The surface this antibody Fv covers, on a Cro/CI family transcriptional regulator from Shewanella, is built from helices and the loops beside them. One helix presents leucines and an isoleucine between an arginine and a lysine, while the neighboring loops offer a histidine, a proline and exposed backbone.

Target sequence: MKTQDAINHFGGDDKAGRKTLAQTLHISQASVSQWGENVPRLQALLLEKITNGALKANDPLLVQLQLNHAA

Starting design: VH: QVQLVESGPEMRKPGESLKISCKTSGYTFTGSEIAWVRQLPGKGLQWMGIINPLESEIRYHPSVQGHVTMSTDSSLTTAYLQWSSLKASDTGIYYCARLNLYSNEDDDFDSWGQGTLVTVSS VL: DIQLTQSPDSLAVSLGERATINCKSSQSLANDIVLQLLMAWYQHKSGQPPKLLFFWVSPRQSGVSDRFSGSGSGTDFTLTIDNLQAEDVALYYCQHYLYGGLNFGQGTKLEIK

Structure prediction before any mutation:
């Protein structure tokens, strides 16, 4: 999951998107600013669940676990 | 490969000082938090505190605040837990753990040291 | 501060059967999906460090059997171990990580009947 895609999902501009993203995850905006290009693995898994799959973590183990859980 | 290697077992008397260590390797030391978790005799796992090596920010569990000090040395990639005055009730096993909740460096969410046995008796 | 209470304190289950361990939080997590998704389960065997089985949101950690699964919401969370094997004898802890704390339940001892 790209950090910019997560930011864009939560706001019209980058400042508003980072603020809403940080509030949604219960973390600081400074933490979001330190992510670099990719969303950290745990935060990406949380965002996929929060957004009902609109943001994709694409974690191979999460996909396997979700398939087993849905059965 | 992420590794946390704790210092060896310690025996002390009440009132003595002690500093134990947790040497880390295989990841960027300042990129993750270090937690100390203890198990006292007949008790479950209890967190003692979390230190951020980048900012030297420390959060202590209220039950140990003022009794222990946590620190790090980034040049040695080592975390420390120390007592200025041990109590008999400090007898237990002390684990360090790396918490990878906010980085992309590897797939592990945590990594643990083997534990340090601390025995405090008269 | 969130307190976690596990039940039972100890459990004996026959080989090949299902073990069920419950965890209850002192505060309802029903209105905050992030807080619910950050519940975790740990296994602790004597002479070894604690082993993370999974966060509720995350896949099972490397080296964790498919026999381990979690469920629950609100205040009530459950660890299920299917097809119990001898190597599953351990202490089990629910744990919550958020707001800079690592709150553990009191632990549940699992034994073979």
């Amino acid at each position: 999951m790209k950090t910019q895609d997560a930011i864009n999902h939560f706001g019209g501009d980058d400042k508003a998107g980072r603020k809403t993203l940080a509030q949604t995850l219960h973390i600081s905006q400074a933490s979001v600013s330190q992510w670099g290009e990719n969303v950290p693995r745990l935060q990406a898994l949380l965002l996929e669940k929060i957004t009902n799959g609109a943001l994709k973590a694409n974690d191979p183990l999460l996909v396997q676990l979700q398939l087993n859980h849905a059965a | 490969q992420v590794q946390l290697v704790e210092s060896g077992p310690e025996m002390r008397k009440p009132g003595e000082s002690l500093k134990i260590s947790c040497k880390t390797s295989g990841y960027t030391f300042t990129g993750s938090e270090i937690a100390w978790v203890r198990q006292l005799p007949g008790k479950g796992l209890q967190w003692m505190g979390i230190i951020n090596p980048l900012e030297s920010e420390i959060r202590y569990h209220p039950s140990v605040q003022g009794h222990v000090t946590m620190s790090t040395d980034s040049s040695l990639t080592t975390a420390y837990l120390q007592w200025s005055s041990l109590k008999a009730s400090d007898t237990g096993i002390y684990y360090c753990a790396r918490l990878n909740l906010y980085s992309n460096e590897d797939d592990d969410f945590d990594s643990w040291g083997q534990g340090t046995l601390v025995t405090v008796s008269s | 501060d969130i307190q976690l209470t596990q039940s039972p304190d100890s459990l004996a289950v026959s080989l090949g059967e299902r073990a069920t361990i419950n965890c209850k939080s002192s505060q309802s997590l029903a209105n905050d999906i992030v807080l619910q998704l950050l519940m975790a389960w740990y296994q602790h065997k004597s002479g070894q460090p604690p082993k993370l089985l999974f966060f509720w949101v995350s896949p099972r950690q490397s080296g964790v059997s498919d026999r381990f699964s979690g469920s629950g919401s609100g205040t009530d969370f459950t660890l299920t171990i299917d097809n119990l094997q001898a190597e599953d004898v351990a202490l089990y802890y629910c744990q919550h990580y958020l707001y800079g704390g690592l709150n553990f339940g009191q632990g549940t001892k699992l034994e073979i009947k």

All structures and effects on binding described here are computed, not measured. Binder residues carry the label HC (heavy chain) or LC (light chain), and unlabeled residues belong to the target. Numbering runs sequentially along each chain. Each variant is made from, and compared with, the best design so far, called the baseline.

The first variant combines HC L101→T in CDR-H3 with LC Y99→N in CDR-L3. The leucine rests on target L42, and the tyrosine lies against H26 and hydrogen-bonds to it. Predicted binding is essentially unchanged, and the starting design remains the baseline. The variant cannot be placed reliably on the target, so its contacts offer no explanation.

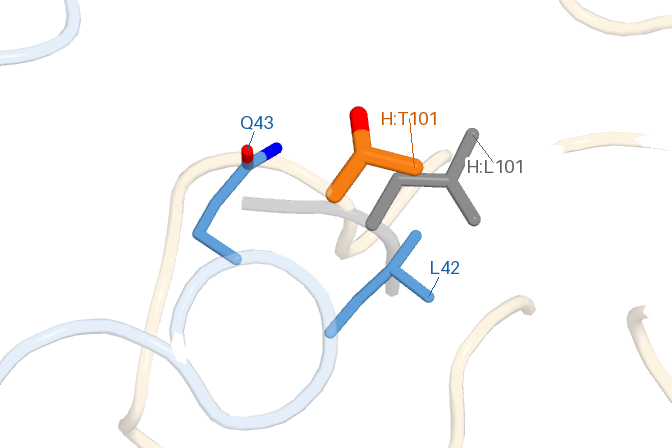
HC L101→T near target L42 and Q43, with the old side chain gray, the new one orange and the target's residues blue. Each close-up shows one of several predicted models, with close polar atoms joined by dashes; only those that persist from model to model count as bonds in the text.

HC Y102→W enlarges a CDR-H3 ring that touches target I27, while LC Y99→R replaces the tyrosine at H26. This pair ranks about level with the baseline and is not kept. The tryptophan reaches I27, S31 and Q43, its backbone bonds to W35, and the arginine preserves the hydrogen bond to H26. HC D107 loses its backbone bond to R41, however, which may offset the gains.

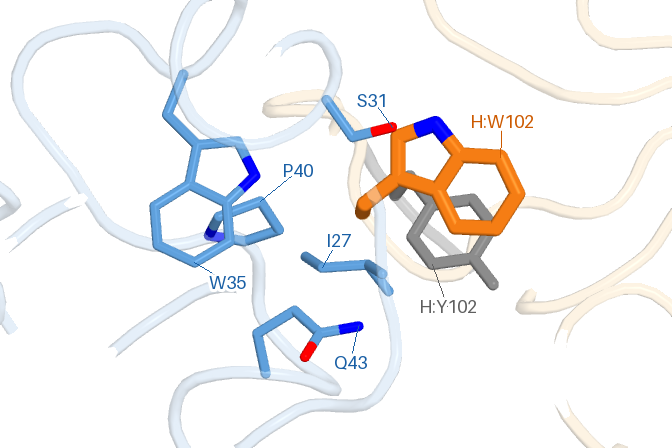
HC Y102→W among target I27, S31, W35, P40 and Q43.

In CDR-L2, LC P59→I replaces a proline lying on target L45 and L61. It comes with LC G101→S, at a CDR-L3 position without lasting target contact. The calculation favors the variant, which becomes the baseline. The pose shifts: the isoleucine meets Q64 and L65, LC W56 gains L42 and L45, and LC I33 gains I50, while CDR-H3 gives up some contact with R41 and L42. The serine stays unengaged. Better light-chain coverage of the nonpolar surface is a plausible cause, though neither substitution is tested alone.

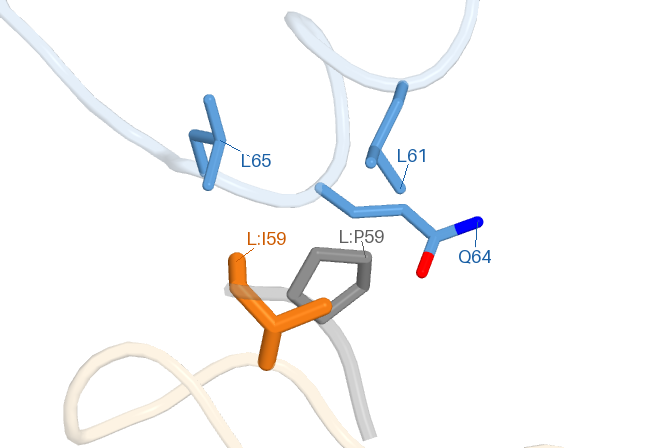
LC P59→I beside target L61, Q64 and L65, with the old binder laid onto the new pose.

Next come HC L101→G and, in CDR-L1, LC V34→A. In the shifted pose the leucine's backbone bonds to target Q43, and the valine nestles among L25, H26 and I50. The modelled interaction gets weaker, and both substitutions are dropped. No dependable pose emerges, so lost valine packing and a more flexible CDR-H3 are only possible explanations.

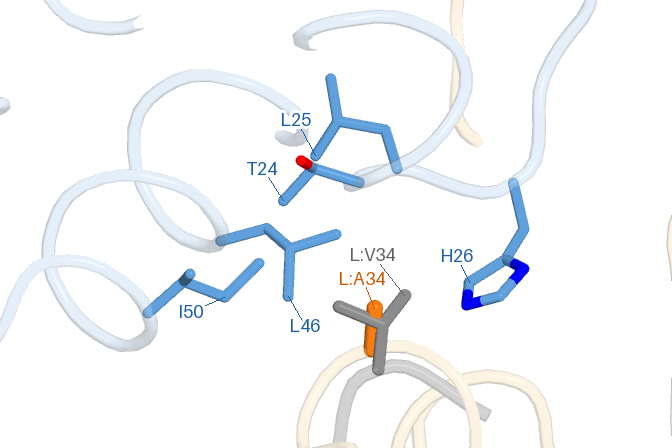
LC V34→A with target T24, L25, H26, L46 and I50.

HC Y102→D and LC W56→L each replace an aromatic residue: the tyrosine on target I27, and the CDR-L2 tryptophan spread across L42, L45, L46 and L65. Predicted binding is greatly improved, and both are carried forward. The aspartate hydrogen-bonds to S31 and Q43, and the leucine retains L42, L45 and L46. Nearby, LC S58 and the backbone of LC R60 form hydrogen bonds with Q64, and LC L37 gains K49. The smaller leucine may let CDR-L2 settle closer while the aspartate finds polar partners, but their shares cannot be separated.

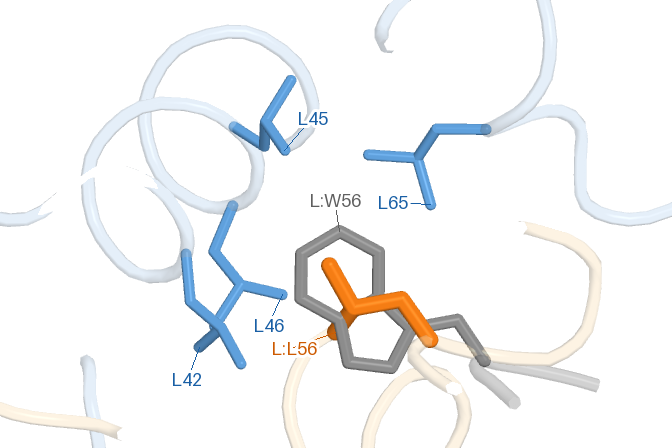
LC W56→L against target L42, L45, L46 and L65.

The following variant pairs HC L101→R with LC L56→W. The heavy-chain leucine now touches target L42 and bonds through its backbone to Q43, and the light-chain leucine sits on L42, L45 and L46. The pair ranks far worse and is set aside. The arginine keeps the Q43 bond and adds one to the backbone of H26. The tryptophan regains L65, but LC I59 loses L61. Crowding of CDR-L2 by the large ring is a reasonable inference, although the arginine's part is not isolated.

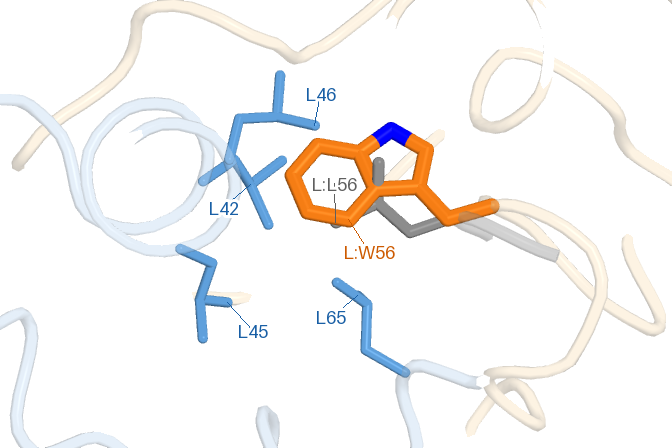
LC L56→W against target L42, L45, L46 and L65.

HC L101→A shortens the same leucine at target L42 and Q43, and LC L37→R changes a CDR-L1 leucine that contacts L46, K49 and L67. Together they are predicted to impair binding severely, so the baseline stands. The alanine only grazes P40, and the arginine merely brushes Q66, N68 and H69. Both sites lose nonpolar packing, and a positive charge is probably unwelcome beside K49.

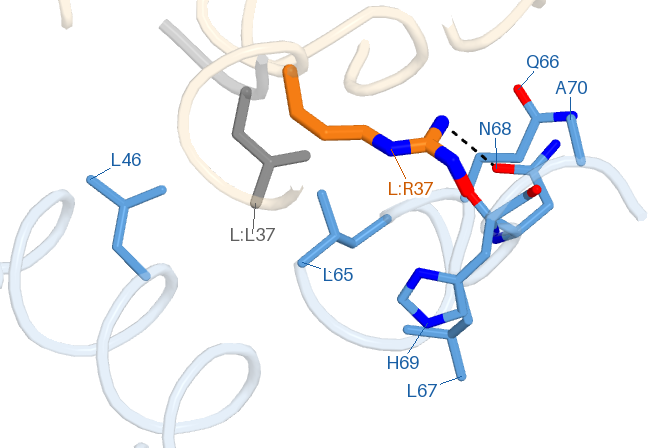
LC L37→R near target L46 and the stretch from L65 to A70.

LC L37→Q puts a neutral amide at that site on target L46, K49 and L67, while HC L54→Y replaces a CDR-H2 leucine lying on A30 and Q34. The calculation strongly disfavors this variant, and it is discarded. The glutamine still touches L46 and K49 and even hydrogen-bonds to the lysine, but it leaves L67. The tyrosine finds no stable partner, HC E55 leaves A30, and LC S58 and LC I59 lose contacts with Q64. New polar bonds apparently do not repay the packing lost.

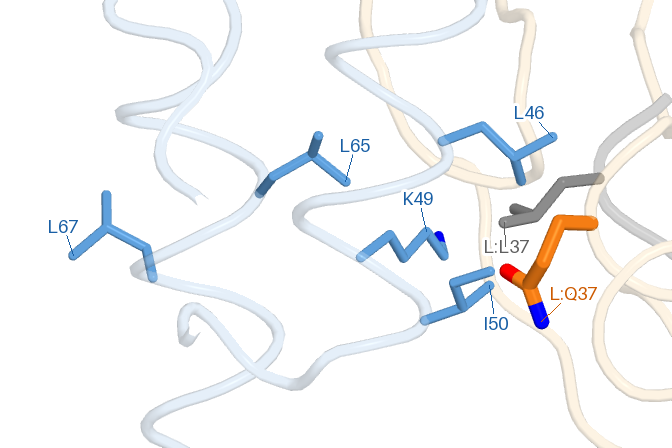
LC L37→Q among target L46, K49, I50, L65 and L67.

Positive charges enter with HC T30→R, at a CDR-H1 position that skims target Q34, and HC D102→K, where the aspartate bonds to S31 and Q43. The modelled interaction is about as strong as before, and the baseline is retained. The arginine makes no persistent contact, and the lysine keeps the bond to S31. Tolerance of this charge reversal suggests that hydrogen bonding matters more than the sign of the charge at HC position 102.

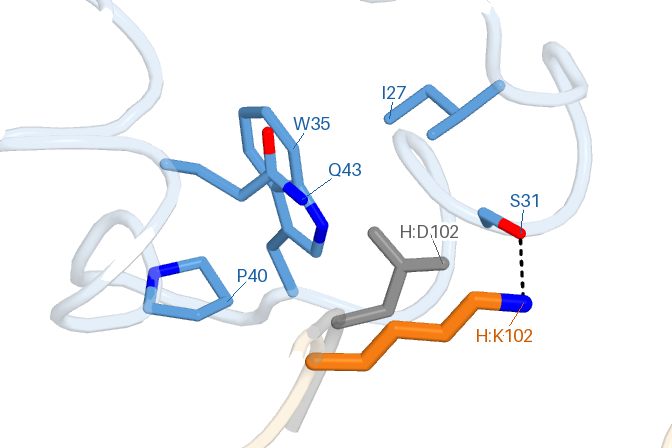
HC D102→K with target I27, S31, W35, P40 and Q43.

HC N104→I and LC S58→H both alter residues that hydrogen-bond to the target's backbone, the CDR-H3 asparagine at N38 and the CDR-L2 serine at Q64. The asparagine also leans on P40. Predicted binding is reduced, and neither is adopted. The isoleucine keeps P40 and the histidine lies against L65 and N68, but both backbone bonds disappear. Packing alone seems a poor exchange for them.

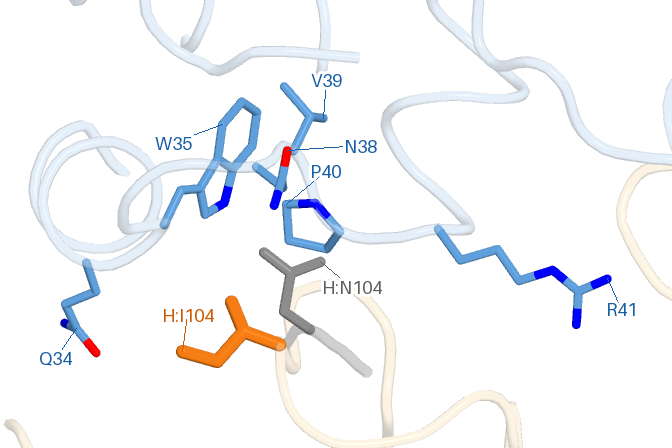
HC N104→I beside target Q34, W35 and the segment from N38 to R41.

Within CDR-L2, LC L56→W is combined with LC S58→A, changing the leucine on target L42, L45 and L46 and the serine bonded to Q64. The modelled interaction becomes much weaker, leaving the baseline in place. The tryptophan lies on R41, L42, L45 and L61, away from L46, and the alanine has no hydroxyl to offer Q64. Across the interface, HC D102 loses S31 and HC N104 loses N38 and P40. This suggests that the fit of CDR-L2 affects how CDR-H3 sits.

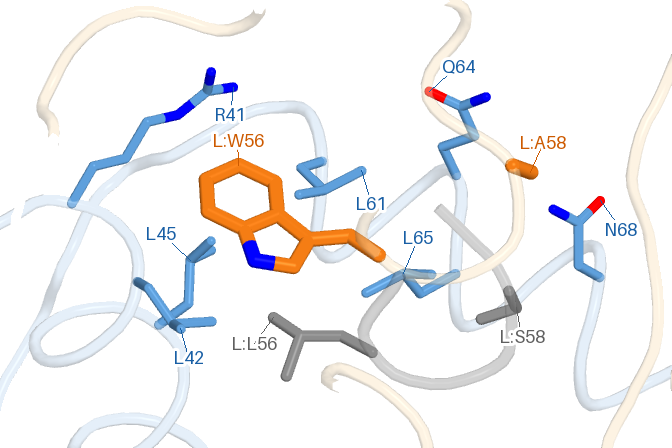
LC L56→W and LC S58→A with target R41, L42, L45, L61, Q64, L65 and N68.

HC E55→Y and LC D32→M exchange acidic side chains for uncharged ones. The CDR-H2 glutamate touches target A30, and the CDR-L1 aspartate both contacts and hydrogen-bonds to H26. The variant ranks much worse and is not pursued. Although the tyrosine packs against and bonds to A30 and Q34, the methionine scarcely reaches H26. Losing the histidine's polar partner is a likely cost, and removing negative charge may contribute.

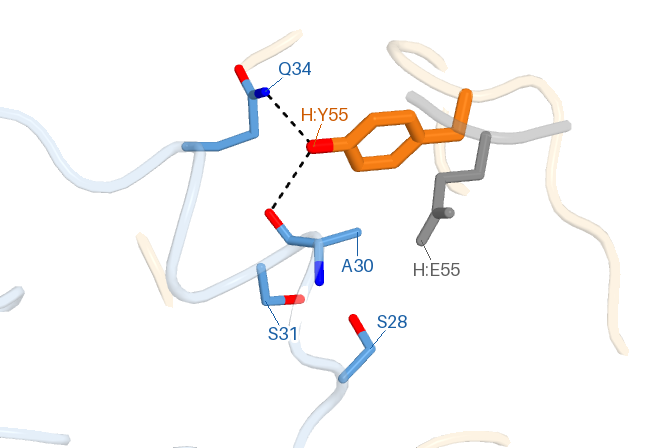
HC E55→Y near target S28, A30, S31 and Q34.

Another variant joins HC D102→Q, at the aspartate bonded to target S31 and Q43, with LC D32→Y, at the aspartate bonded to H26. It is disfavored by the calculation, so both aspartates stay. The glutamine rests on I27 and S31 and bonds to W35, whereas the tyrosine makes no lasting contact. The missing H26 bond is again a suspect, though the glutamine may share the responsibility.

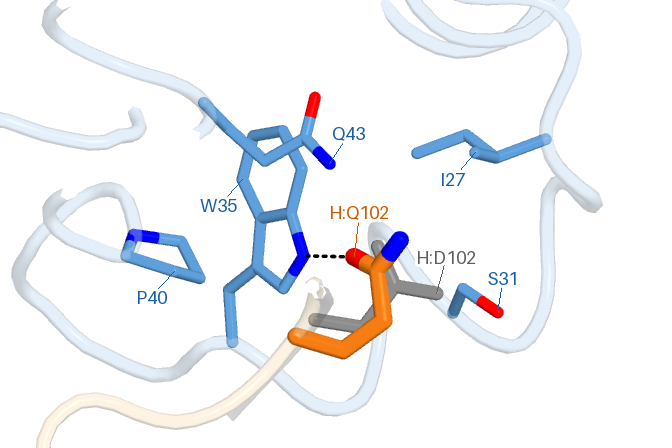
HC D102→Q among target I27, S31, W35, P40 and Q43.

HC N52→D changes a CDR-H2 residue at the edge of contact with target S28, and LC L35→I moves the branch point of a CDR-L1 side chain lying on H26. The pair is predicted to impair binding and is left behind. The isoleucine keeps H26, and the aspartate has no steady partner. In CDR-H3, HC S103 gains a backbone-to-backbone bond with R41, but HC D102 loses S31 and HC N104 loses N38 and P40. That rearrangement may be the cost, although the local contacts do not explain why it occurs.

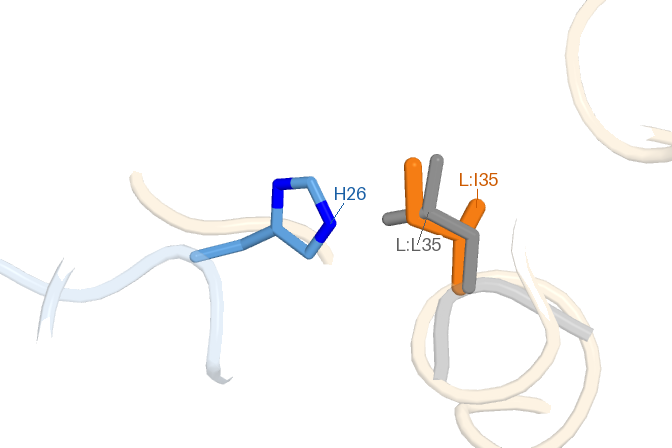
LC L35→I next to target H26.

In CDR-H3, HC L101→R is now paired with HC F109→W. Both old side chains touch target L42, and the leucine's backbone bonds to Q43. Predicted binding is improved, making this the new baseline. The arginine lies along L42 and Q43 and hydrogen-bonds to Q43 and the backbone of L25. The tryptophan covers R41 as well as L42, while HC D102 loses its S31 bond. Both new residues seem to preserve packing while extending their reach. Arginine's presence here also suggests that LC L56→W was the main liability in their earlier pairing.

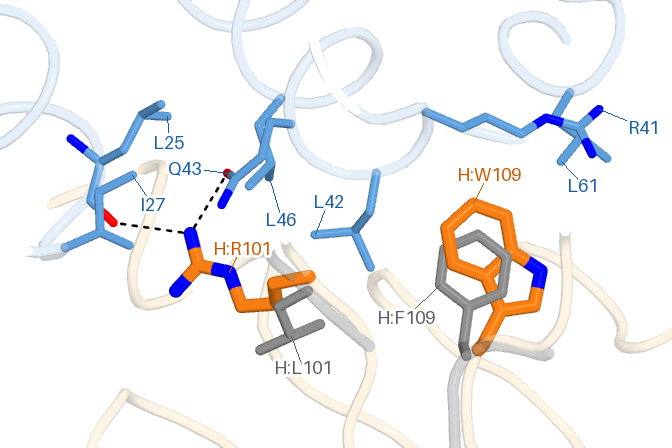
HC L101→R and HC F109→W with target L25, I27, R41, L42, Q43, L46 and L61.

HC S103→E alters a CDR-H3 serine that just brushes target P40, and LC I33→P replaces a CDR-L1 isoleucine resting on I50 and L67. The variant ranks worse, and the baseline holds. The glutamate only skirts P40 and R41, and the proline hardly meets I50. Despite some new light-chain contacts elsewhere, framework residue LC S73 leaves L67 and HC D107 loses its salt bridge to R41. These losses, with the isoleucine's packing, probably account for the decline.

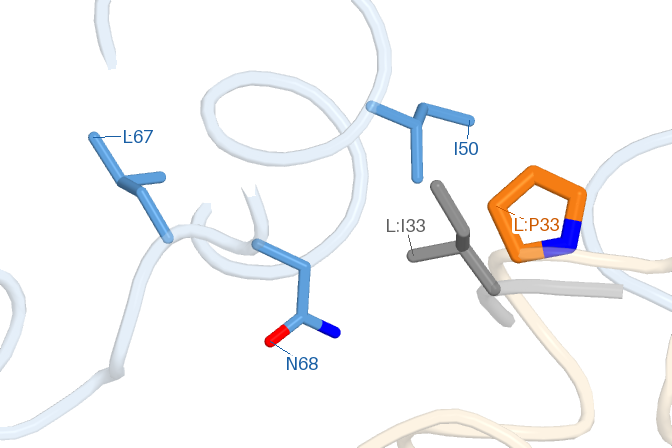
LC I33→P near target I50, L67 and N68.

The best design overall carries HC L101→R, HC Y102→D and HC F109→W together with LC W56→L, LC P59→I and LC G101→S. It ranks far better than the starting design, and its interface is predicted with confidence.

Final design: VH: QVQLVESGPEMRKPGESLKISCKTSGYTFTGSEIAWVRQLPGKGLQWMGIINPLESEIRYHPSVQGHVTMSTDSSLTTAYLQWSSLKASDTGIYYCARLNRDSNEDDDWDSWGQGTLVTVSS VL: DIQLTQSPDSLAVSLGERATINCKSSQSLANDIVLQLLMAWYQHKSGQPPKLLFFLVSIRQSGVSDRFSGSGSGTDFTLTIDNLQAEDVALYYCQHYLYGSLNFGQGTKLEIK

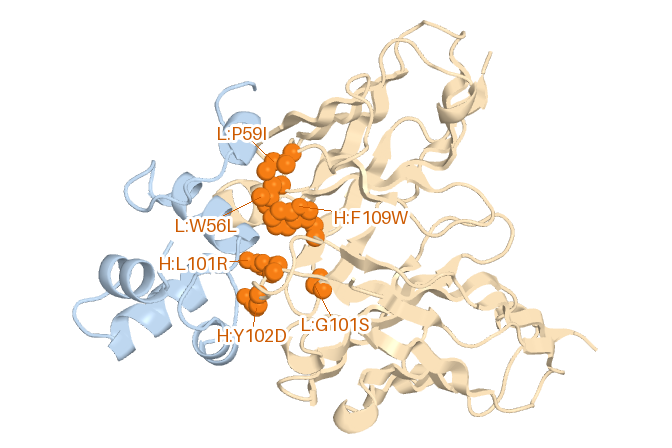
The whole final complex, with the target pale blue, the binder pale orange and the side chains that differ from the start shown as orange spheres.

On this target, the predictions favor aliphatic side chains over the nonpolar surface formed by L42, L45, L46, I50, L61, L65 and L67. LC I33, LC V34, LC L37, LC L56 and LC I59 supply them, and HC L54 covers a separate spot at A30 and Q34. Around that surface, the predictions favor short polar residues: LC D32 for H26, LC S58 for the backbone at Q64, and HC N104 for the backbone at N38. HC position 102 suits a hydrogen-bonding side chain, with aspartate finally engaging W35 and Q43 and lysine apparently tolerated. Near R41, L42 and Q43 there is room for the larger pair HC R101 and HC W109, with HC D107 countering the charge of R41.

The calculations disfavor variants that put tryptophan at LC 56, a polar or charged residue at LC 37, or methionine or tyrosine at LC 32. They also disfavor those that trim the CDR-L1 packing residues or trade backbone hydrogen bonds for packing. Because the substitutions come in pairs, each single-position preference is an inference, best supported where it recurs with different partners, as at LC 32, LC 37 and LC 56.